Minibinder design against the ferritin-like protein YciE

The target is YciE, a ferritin-like metal-binding protein from Sphingomonas, and the binder is a 72-residue minibinder built from two helices.

Target sequence: MSTDVKSMYQQALRNTHAMEHQGLVQMQAQVKGLDDYPQYASLLEQHIEVTKRQLARLEAEMEEAEAGSGALREAVTTAAGTVGAAVHGIMPDATLKNLYAGYAFQHEQIAAYQSLKVIADAAGHGGHASWIDQTIAEEQEAAKAVEALIAPVTQSFIAKNGK
Starting binder sequence: SKEEKYKKKLKKFFKKQRKKALKLKKKVIKIYKSLGGNASKDAEILYKDLISEINQFLLNVAINAFIYLNLP

Structure prediction before any mutation:
Amino acid sequence: MSTDVKSMYQQALRNTHAMEHQGLVQMQAQVKGLDDYPQYASLLEQHIEVTKRQLARLEAEMEEAEAGSGALREAVTTAAGTVGAAVHGIMPDATLKNLYAGYAFQHEQIAAYQSLKVIADAAGHGGHASWIDQTIAEEQEAAKAVEALIAPVTQSFIAKNGK
Amino acid sequence: SKEEKYKKKLKKFFKKQRKKALKLKKKVIKIYKSLGGNASKDAEILYKDLISEINQFLLNVAINAFIYLNLP
């Protein structure tokens, strides 16, 4: 098997795309159950659109780098994205745990893109580093916004579910 | 208790997802090995991508199981 840096970049792009698609599906499912948490619903709706743009940037780079993608990959990532969301059907109010899962996932994204940037530079695609930096900044900003919602969402959870 | 009840359901759900992913991984490995070293470059790339994606799914299941079963 070839392990040259071009192949590493192509695989990193495919893996990052799978991660992003998984996150999109997860957020789309989670946002449906947030009628009682409008600030968090608004944040998720905004970040769903940001993630769609991130996917478009990834897909454009994947085409340029000849990284490819397939229907089986989409089926696996759709299934992965719905794992956390299916919790909503089992737990009456999973909102606080969804916040934890989303916050953790955003930091996984940040790490993956930081690694992708290094691989892109090594593969001679460093001229496109600005889109990676933009995506990292978007996830850092979203993570800060989620962090700011932890207290008010917890307060709403207590008011709704506490005695 | 209510918490024990939903955690039991969640544990079953995550266990089922893990089992499904491991079955798929085993099938993908079996198919690739049946090519007996005659796999094309494209088939090798697809194989490694599928294994990587299944492993990422398994990681996702483990992380969510930890969060939903163990965190407040």
């Amino acid at each position: 098997m070839s392990t040259d840096v071009k192949s590493m970049y192509q695989q990193a792009l495919r893996n990052t795309h799978a991660m992003e698609h998984q996150g999109l599906v997860q957020m789309q499912a989670q946002v449906k159950g947030l009628d009682d948490y409008p600030q968090y619903a608004s944040l998720l709706e905004q970040h769903i659109e940001v993630t769609k743009r991130q996917l478009a940037r990834l897909e454009a780079e994947m085409e340029e780098a000849e990284a490819g993608s397939g229907a089986l990959r989409e089926a696996v990532t759709t299934a992965a994205g719905t794992v956390g969301a299916a919790v909503h059907g089992i737990m009456p109010d999973a909102t606080l745990k969804n916040l934890y899962a989303g916050y953790a996932f955003q930091h996984e994204q940040i790490a993956a893109y930081q690694s992708l940037k290094v691989i892109a530079d090594a593969a001679g695609h460093g001229g496109h580093a600005s889109w990676i930096d933009q995506t990292i900044a978007e996830e850092q900003e979203a993570a800060k916004a989620v962090e700011a919602l932890i207290a008010p969402v917890t307060q709403s959870f207590i008011a709704k579910n506490g005695k | 208790s209510k918490e024990e009840k939903y955690k039991k359901k969640l544990k079953k759900f995550f266990k089922k997802q893990r089992k499904k992913a491991l079955k798929l991984k085993k099938k993908v490995i079996k198919i690739y090995k049946s090519l007996g070293g005659n796999a094309s470059k494209d088939a090798e790339i697809l194989y490694k991508d599928l294994i990587s994606e299944i492993n990422q799914f398994l990681l996702n299941v483990a992380i969510n199981a930890f969060i939903y079963l163990n965190l407040p």

Everything here, structures and outcomes alike, is a computer prediction; no binding has been measured in an assay.

The target site is mostly helical and has two characters. One region is greasy, with V83, A86, V87, I90 and M91. The other is polar and partly basic, with R14, H17, H21 and Q22, and small loop residues A67 and G68 nearby. K97, N98, Y100 and A101 line a further edge. The starting binder has no settled predicted pose on this surface, so its own contacts cannot be read with confidence. Each design below changes the parent, meaning the best design so far.

The first design carries one substitution, D49Y, in the binder's second helix. With no reliable pose for the parent, there is no trustworthy contact to assign to D49. The substitution brings a large predicted gain, and the design becomes the parent. Y49 now lies against the target's R14, M62, R73 and V76. A likely reason is that the broad aromatic ring can cover both the greasy residues and the arginine side chains, which a small aspartate cannot.

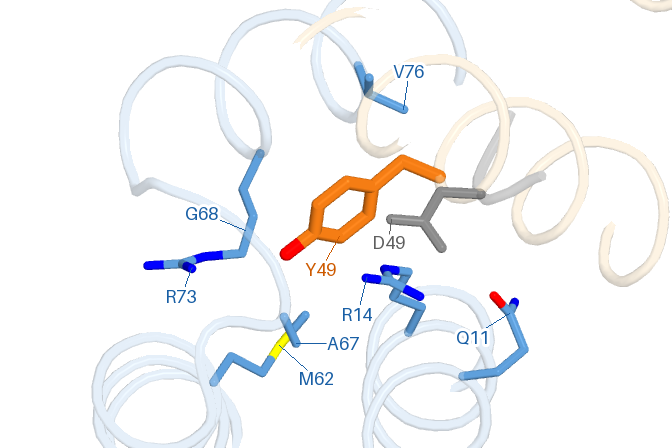
Close-up of D49Y, with the old side chain in gray, the new one in orange and target residues including R14, M62, R73 and V76 in blue. Here and below, any dashes link polar atoms that lie close in one sampled model; the text counts only contacts that most of the models share.

The next design combines E53R and L71M. In the parent, E53 on helix 2 hydrogen-bonds to the target's H21 and Q22 and rests on A18, V76 and A80. L71, in the closing loop, touches Y100, and its backbone hydrogen-bonds to K97. Together the substitutions are predicted to weaken binding greatly, and the parent stays. R53 keeps only A18, while M71 holds the same contacts as L71. The lost hydrogen bonds at position 53 are the likelier cause, though the pair does not prove it.

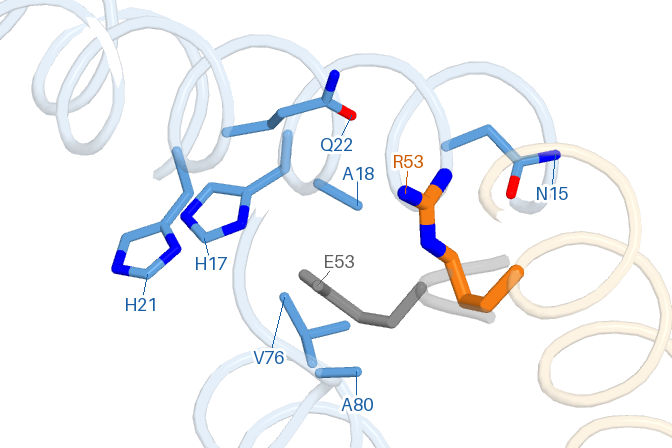
Close-up of E53R, showing target residues A18, H21, Q22, V76 and A80.

L10F and D42I come next. L10 on helix 1 sits on the target's I90 and M91; D42, near the start of helix 2, touches L72. The model calls this pair strongly deleterious, so the parent is unchanged. The variant has no settled pose, so its contacts cannot say why. Phenylalanine is greasy like leucine but bulkier, so a poor fit is possible, and D42I may be to blame instead.

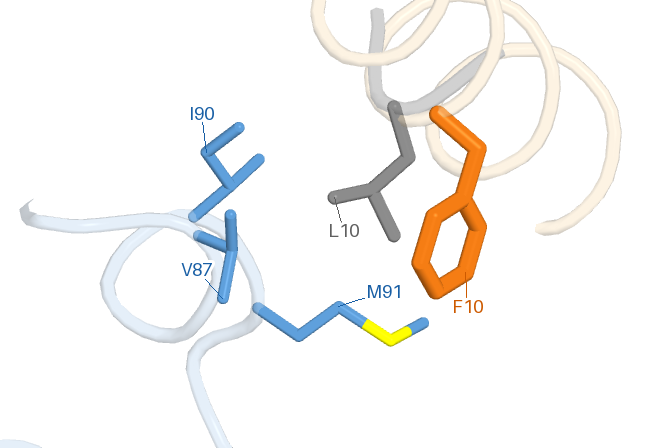
Close-up of L10F laid onto the earlier design's pose, with target residues V87, I90 and M91.

The same two positions change again in L10Q plus D42L, starting from the same contacts with I90, M91 and L72. This design is far less likely to bind, by the model, and is not carried forward. Again there is no dependable pose. Polar glutamine is a poor match for greasy I90 and M91, but the contribution of D42L cannot be separated from it.

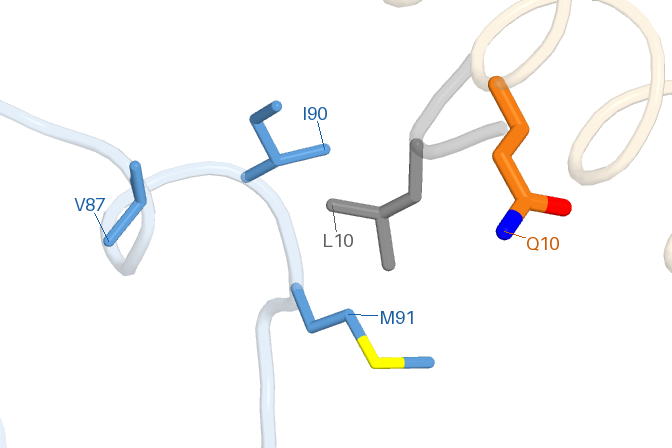
Close-up of L10Q laid onto the earlier design's pose, with target residues V87, I90 and M91.

D42L returns with a different partner, K48N. D42 still touches the target's L72, while K48 lies along R14 despite their like charges. A large predicted loss follows, and the parent holds. Removing a positive charge beside R14 might have seemed favorable, yet any such benefit does not show in the pair. With the pose lost, the contacts do not explain the result.

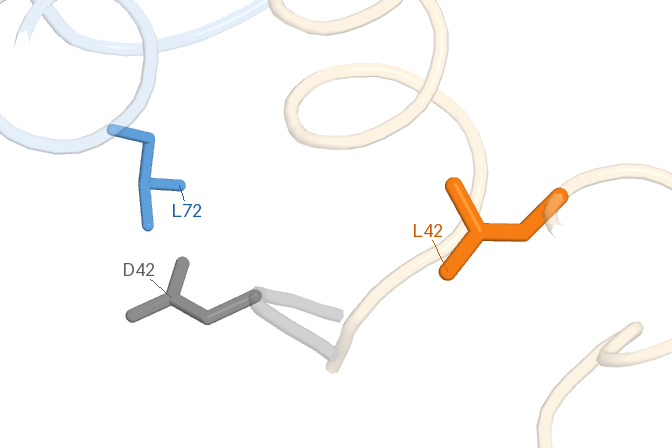
Close-up of D42L laid onto the earlier design's pose, with target residue L72.

The following design joins D42N to L50D. D42 touches L72, and L50, also on helix 2, rests on the target's V76. The combination is predicted to be very harmful, leaving the parent in place. N42 has no steady target contact, and D50 moves to L72. Elsewhere, Y49 loses V76 and E53 loses A80. An acidic side chain in a greasy spot probably costs more than it returns, although D42N is also present.

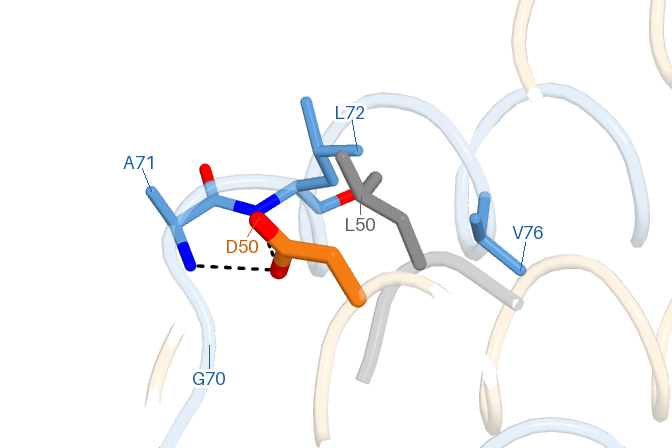
Close-up of L50D, with target residues G70, A71, L72 and V76.

I45N and L71V are tried together. I45 on helix 2 touches the target's L72; L71 touches Y100 and makes its backbone hydrogen bond to K97. The model predicts a gain, and this design becomes the parent. N45 hydrogen-bonds to R14 and sits against A67 and G68, while V71 keeps both contacts of L71. The new polar contact with R14 is a plausible source of the gain, but the two substitutions were not separated.

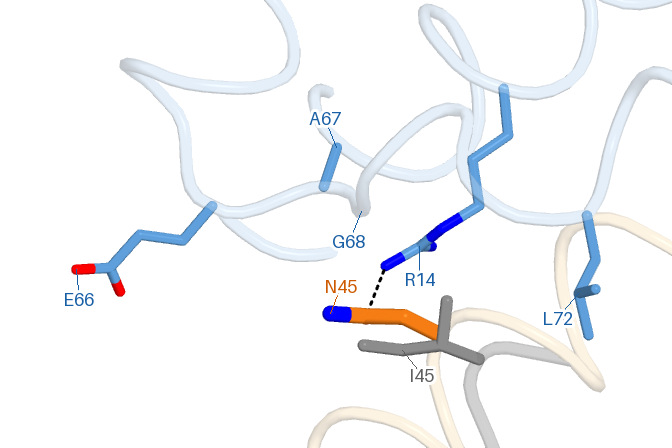
Close-up of I45N, with target residues R14, E66, A67, G68 and L72.

Y49D is tested alone, putting aspartate back at position 49. In the parent, Y49 covers R14, H17, A18 and R73 on the target and hydrogen-bonds to H17. The substitution is predicted to weaken binding, so Y49 stays. D49 forms salt bridges with R14 and R73 and a hydrogen bond to S69, but it also lies near like-charged E66. Those charge pairs apparently do not repay the lost aromatic cover and the H17 contact.

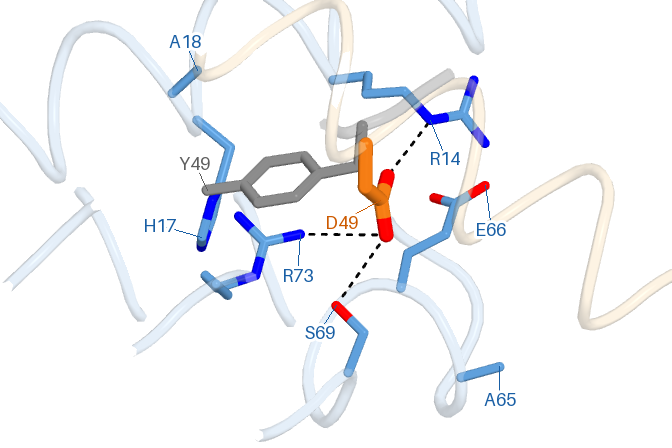
Close-up of Y49D, with target residues R14, H17, A18, E66, S69 and R73.

N45I and Y49F are then combined. N45 hydrogen-bonds to the target's R14 and touches A67 and G68; Y49 has the contacts just described. The result is a large predicted loss, and the parent remains. I45 only grazes Q11 and R14, and F49 keeps R14 and R73 but loses H17 and A18. Both replacements remove a polar group that had a hydrogen-bonding partner, which fits the drop without dividing the blame.

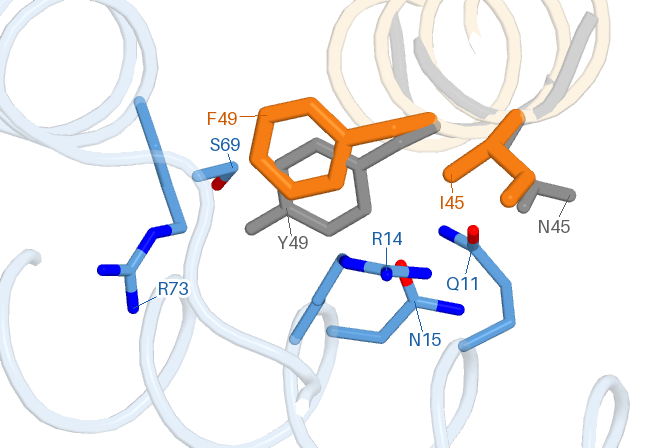
Close-up of Y49F and N45I, with the old binder laid onto the new pose and target residues Q11, R14, N15, S69 and R73.

Y68F is paired with P72E at the far end of the binder. Y68 lies on the target's V87, M91 and K97, with a side-chain hydrogen bond to N98 and a backbone one to K97. P72 lightly touches K97 and Y100. This design is much less likely to bind, by the model, and the parent is kept. F68 retains the greasy contacts and adds A94, but loses N98; E72 touches the same residues as P72. The missing hydroxyl may matter, though these contacts hardly account for so large a drop.

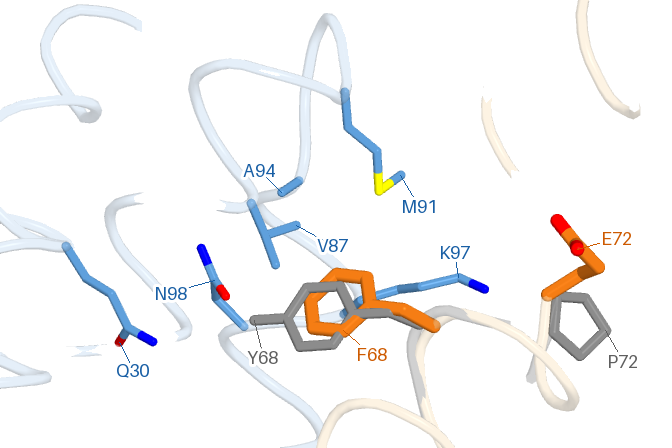
Close-up of Y68F and P72E, with target residues including V87, M91, A94, K97 and N98.

Y6W is a single substitution near the start of helix 1, where Y6 rests on the target's M91 and P92. It is predicted to be roughly neutral, and the parent is retained. W6 keeps both contacts and adds I90. The extra aromatic surface seems to offer little at this edge of the interface.

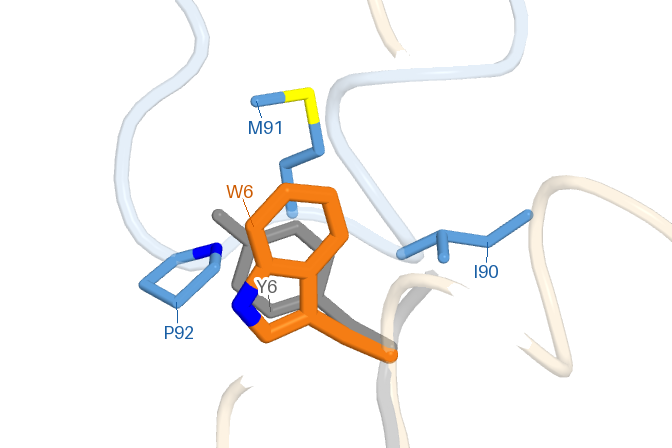
Close-up of Y6W, with target residues I90, M91 and P92.

Next come F13P and E53N. F13, in the middle of helix 1, fills space against the target's V83, A86 and I90. E53 hydrogen-bonds to H21 and Q22 and touches A18 and V76. The pair is predicted to be strongly deleterious, so neither change is adopted. P13 only brushes A86 and I90; N53 keeps Q22 but loses H21. Proline lacks the aromatic bulk and tends to disrupt helices, a likely but not isolated cause.

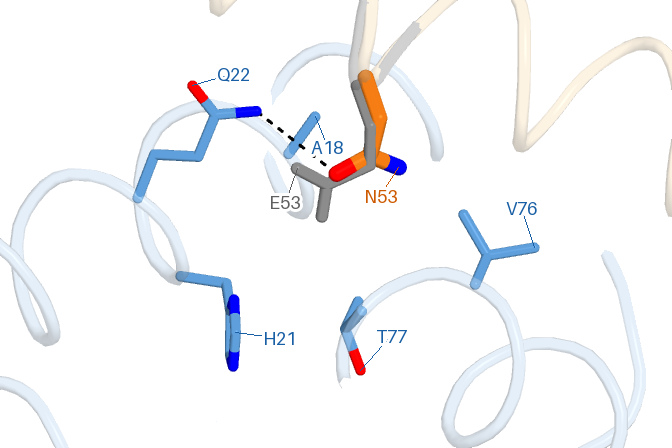
Close-up of E53N, with target residues A18, H21, Q22, V76 and T77.

Y6I and N64Y form another pair. Y6 touches M91 and P92, whereas N64, late in helix 2, only grazes the target's Q26, V83 and A101. The design is more likely to bind, by the model, and becomes the parent. I6 makes only light contact with I90 and M91, but Y64 hydrogen-bonds to Q26 and Q30 and settles on Q26, V83 and A101. A larger side chain with both a ring and a hydroxyl suits this mixed surface, so N64Y is the likelier contributor.

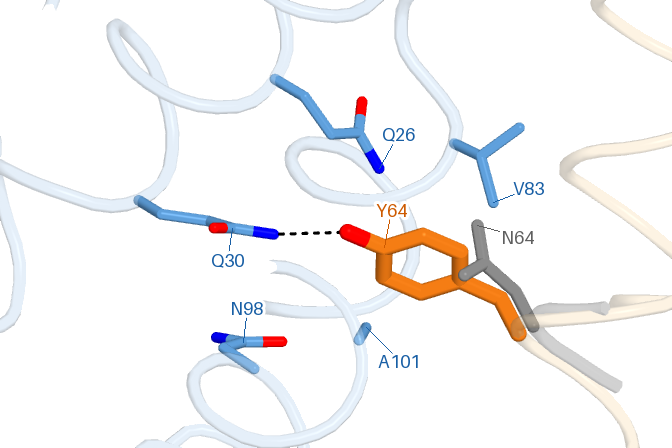
Close-up of N64Y, with target residues Q26, Q30, V83, N98 and A101.

I6K and L46S follow. I6 lightly touches I90 and M91, and L46 on helix 2 has no steady target contact. The model predicts a loss, and the parent stands. K6 rests on M91 and S46 reaches L72, so both positions gain a contact. Meanwhile Y49 loses V76 and Y64 loses V83. These shifts may contribute, but the contacts give no clear explanation.

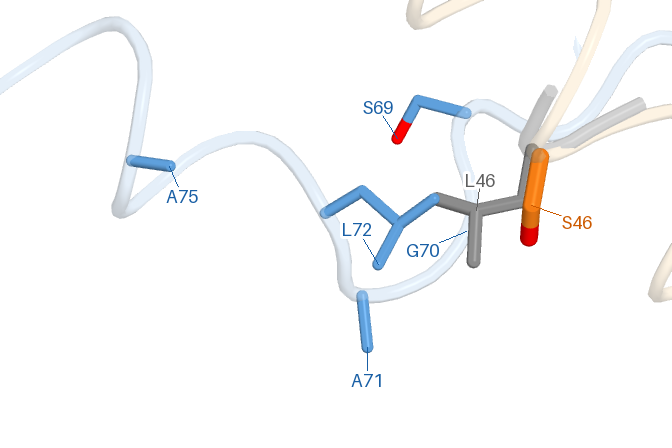
Close-up of L46S, with target residues S69, G70, A71, L72 and A75.

D42Y and F57D are made together. D42 now has no steady target contact, while F57 on helix 2 sits against the target's V83 and its backbone hydrogen-bonds to Q22. Binding is predicted to be far weaker, leaving the parent unchanged. Y42 finds no steady contact either, and D57 only grazes A80. Trading a greasy ring for a charged group beside V83 is the likelier fault, with D42Y not excluded.

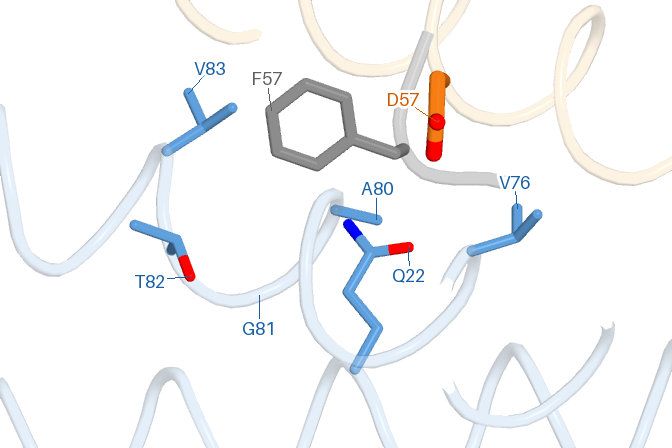
Close-up of F57D, with target residues Q22, V76, A80, G81, T82 and V83.

E53P and Q56N change two neighboring contact positions on helix 2. E53 hydrogen-bonds to the target's H21 and Q22 and touches A18; Q56 hydrogen-bonds to E108 and touches A18, M19 and Q22. The design is predicted to be severely harmed, and the parent is retained. It has no settled pose to inspect. Proline's tendency to disrupt helices is a plausible reason, but Q56N may share the blame.

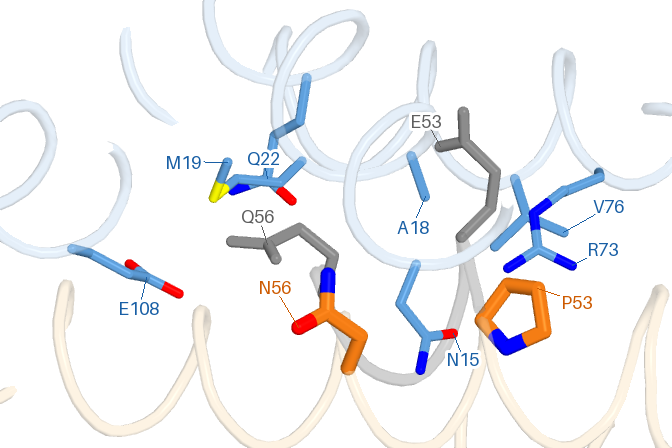
Close-up of E53P and Q56N, with target residues including A18, M19, Q22 and E108.

The best design overall therefore carries D49Y, I45N, L71V, Y6I and N64Y, and the model ranks it far above the starting binder, now with a confident predicted pose.

Final binder sequence: SKEEKIKKKLKKFFKKQRKKALKLKKKVIKIYKSLGGNASKDAENLYKYLISEINQFLLNVAIYAFIYLNVP

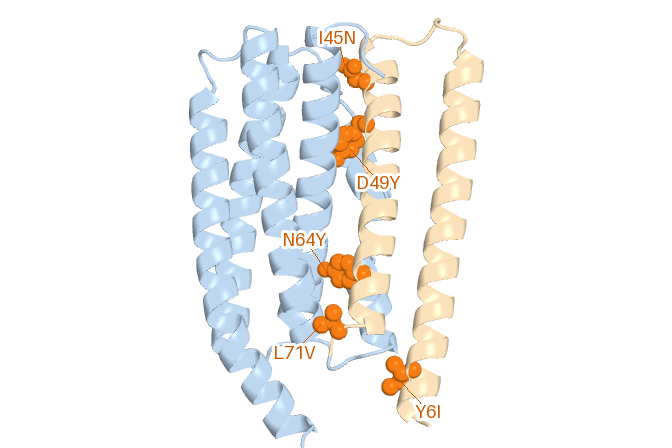
The whole final complex, with the target in pale blue, the binder in pale orange and the side chains that differ from the start as orange spheres.

The predictions favor a binder that matches both characters of this target. Helix 1 supplies grease: L10, F13 and F14 cover V83, A86, V87 and I90. F13P and both L10 replacements fared badly, though always with a partner substitution. Position 6 is more forgiving, since tryptophan there changes little.

Helix 2 needs polar groups with greasy or aromatic surface. Y49 is the best-supported choice: the ring and hydroxyl together serve R14, H17, A18 and V76, and aspartate is predicted to be worse even with its salt bridges. N45 suits R14, A67 and G68. E53 suits H21 and Q22, and arginine, asparagine and proline all appear in much weaker designs, each alongside another change. Q56 reaches E108, and Y64 suits Q26 and Q30 while covering V83 and A101. F57 and L50 are best kept greasy. Y68 and the backbone at position 71 hold the K97 edge, where leucine, methionine and valine make the same contacts.

What to avoid, on these predictions, is acid against V76 or V83, proline within the contacting helices, and giving up the hydroxyls of Y49 and Y68 without good reason. Position 42 remains unresolved: none of its replacements appears in an improved design, but none was tried alone.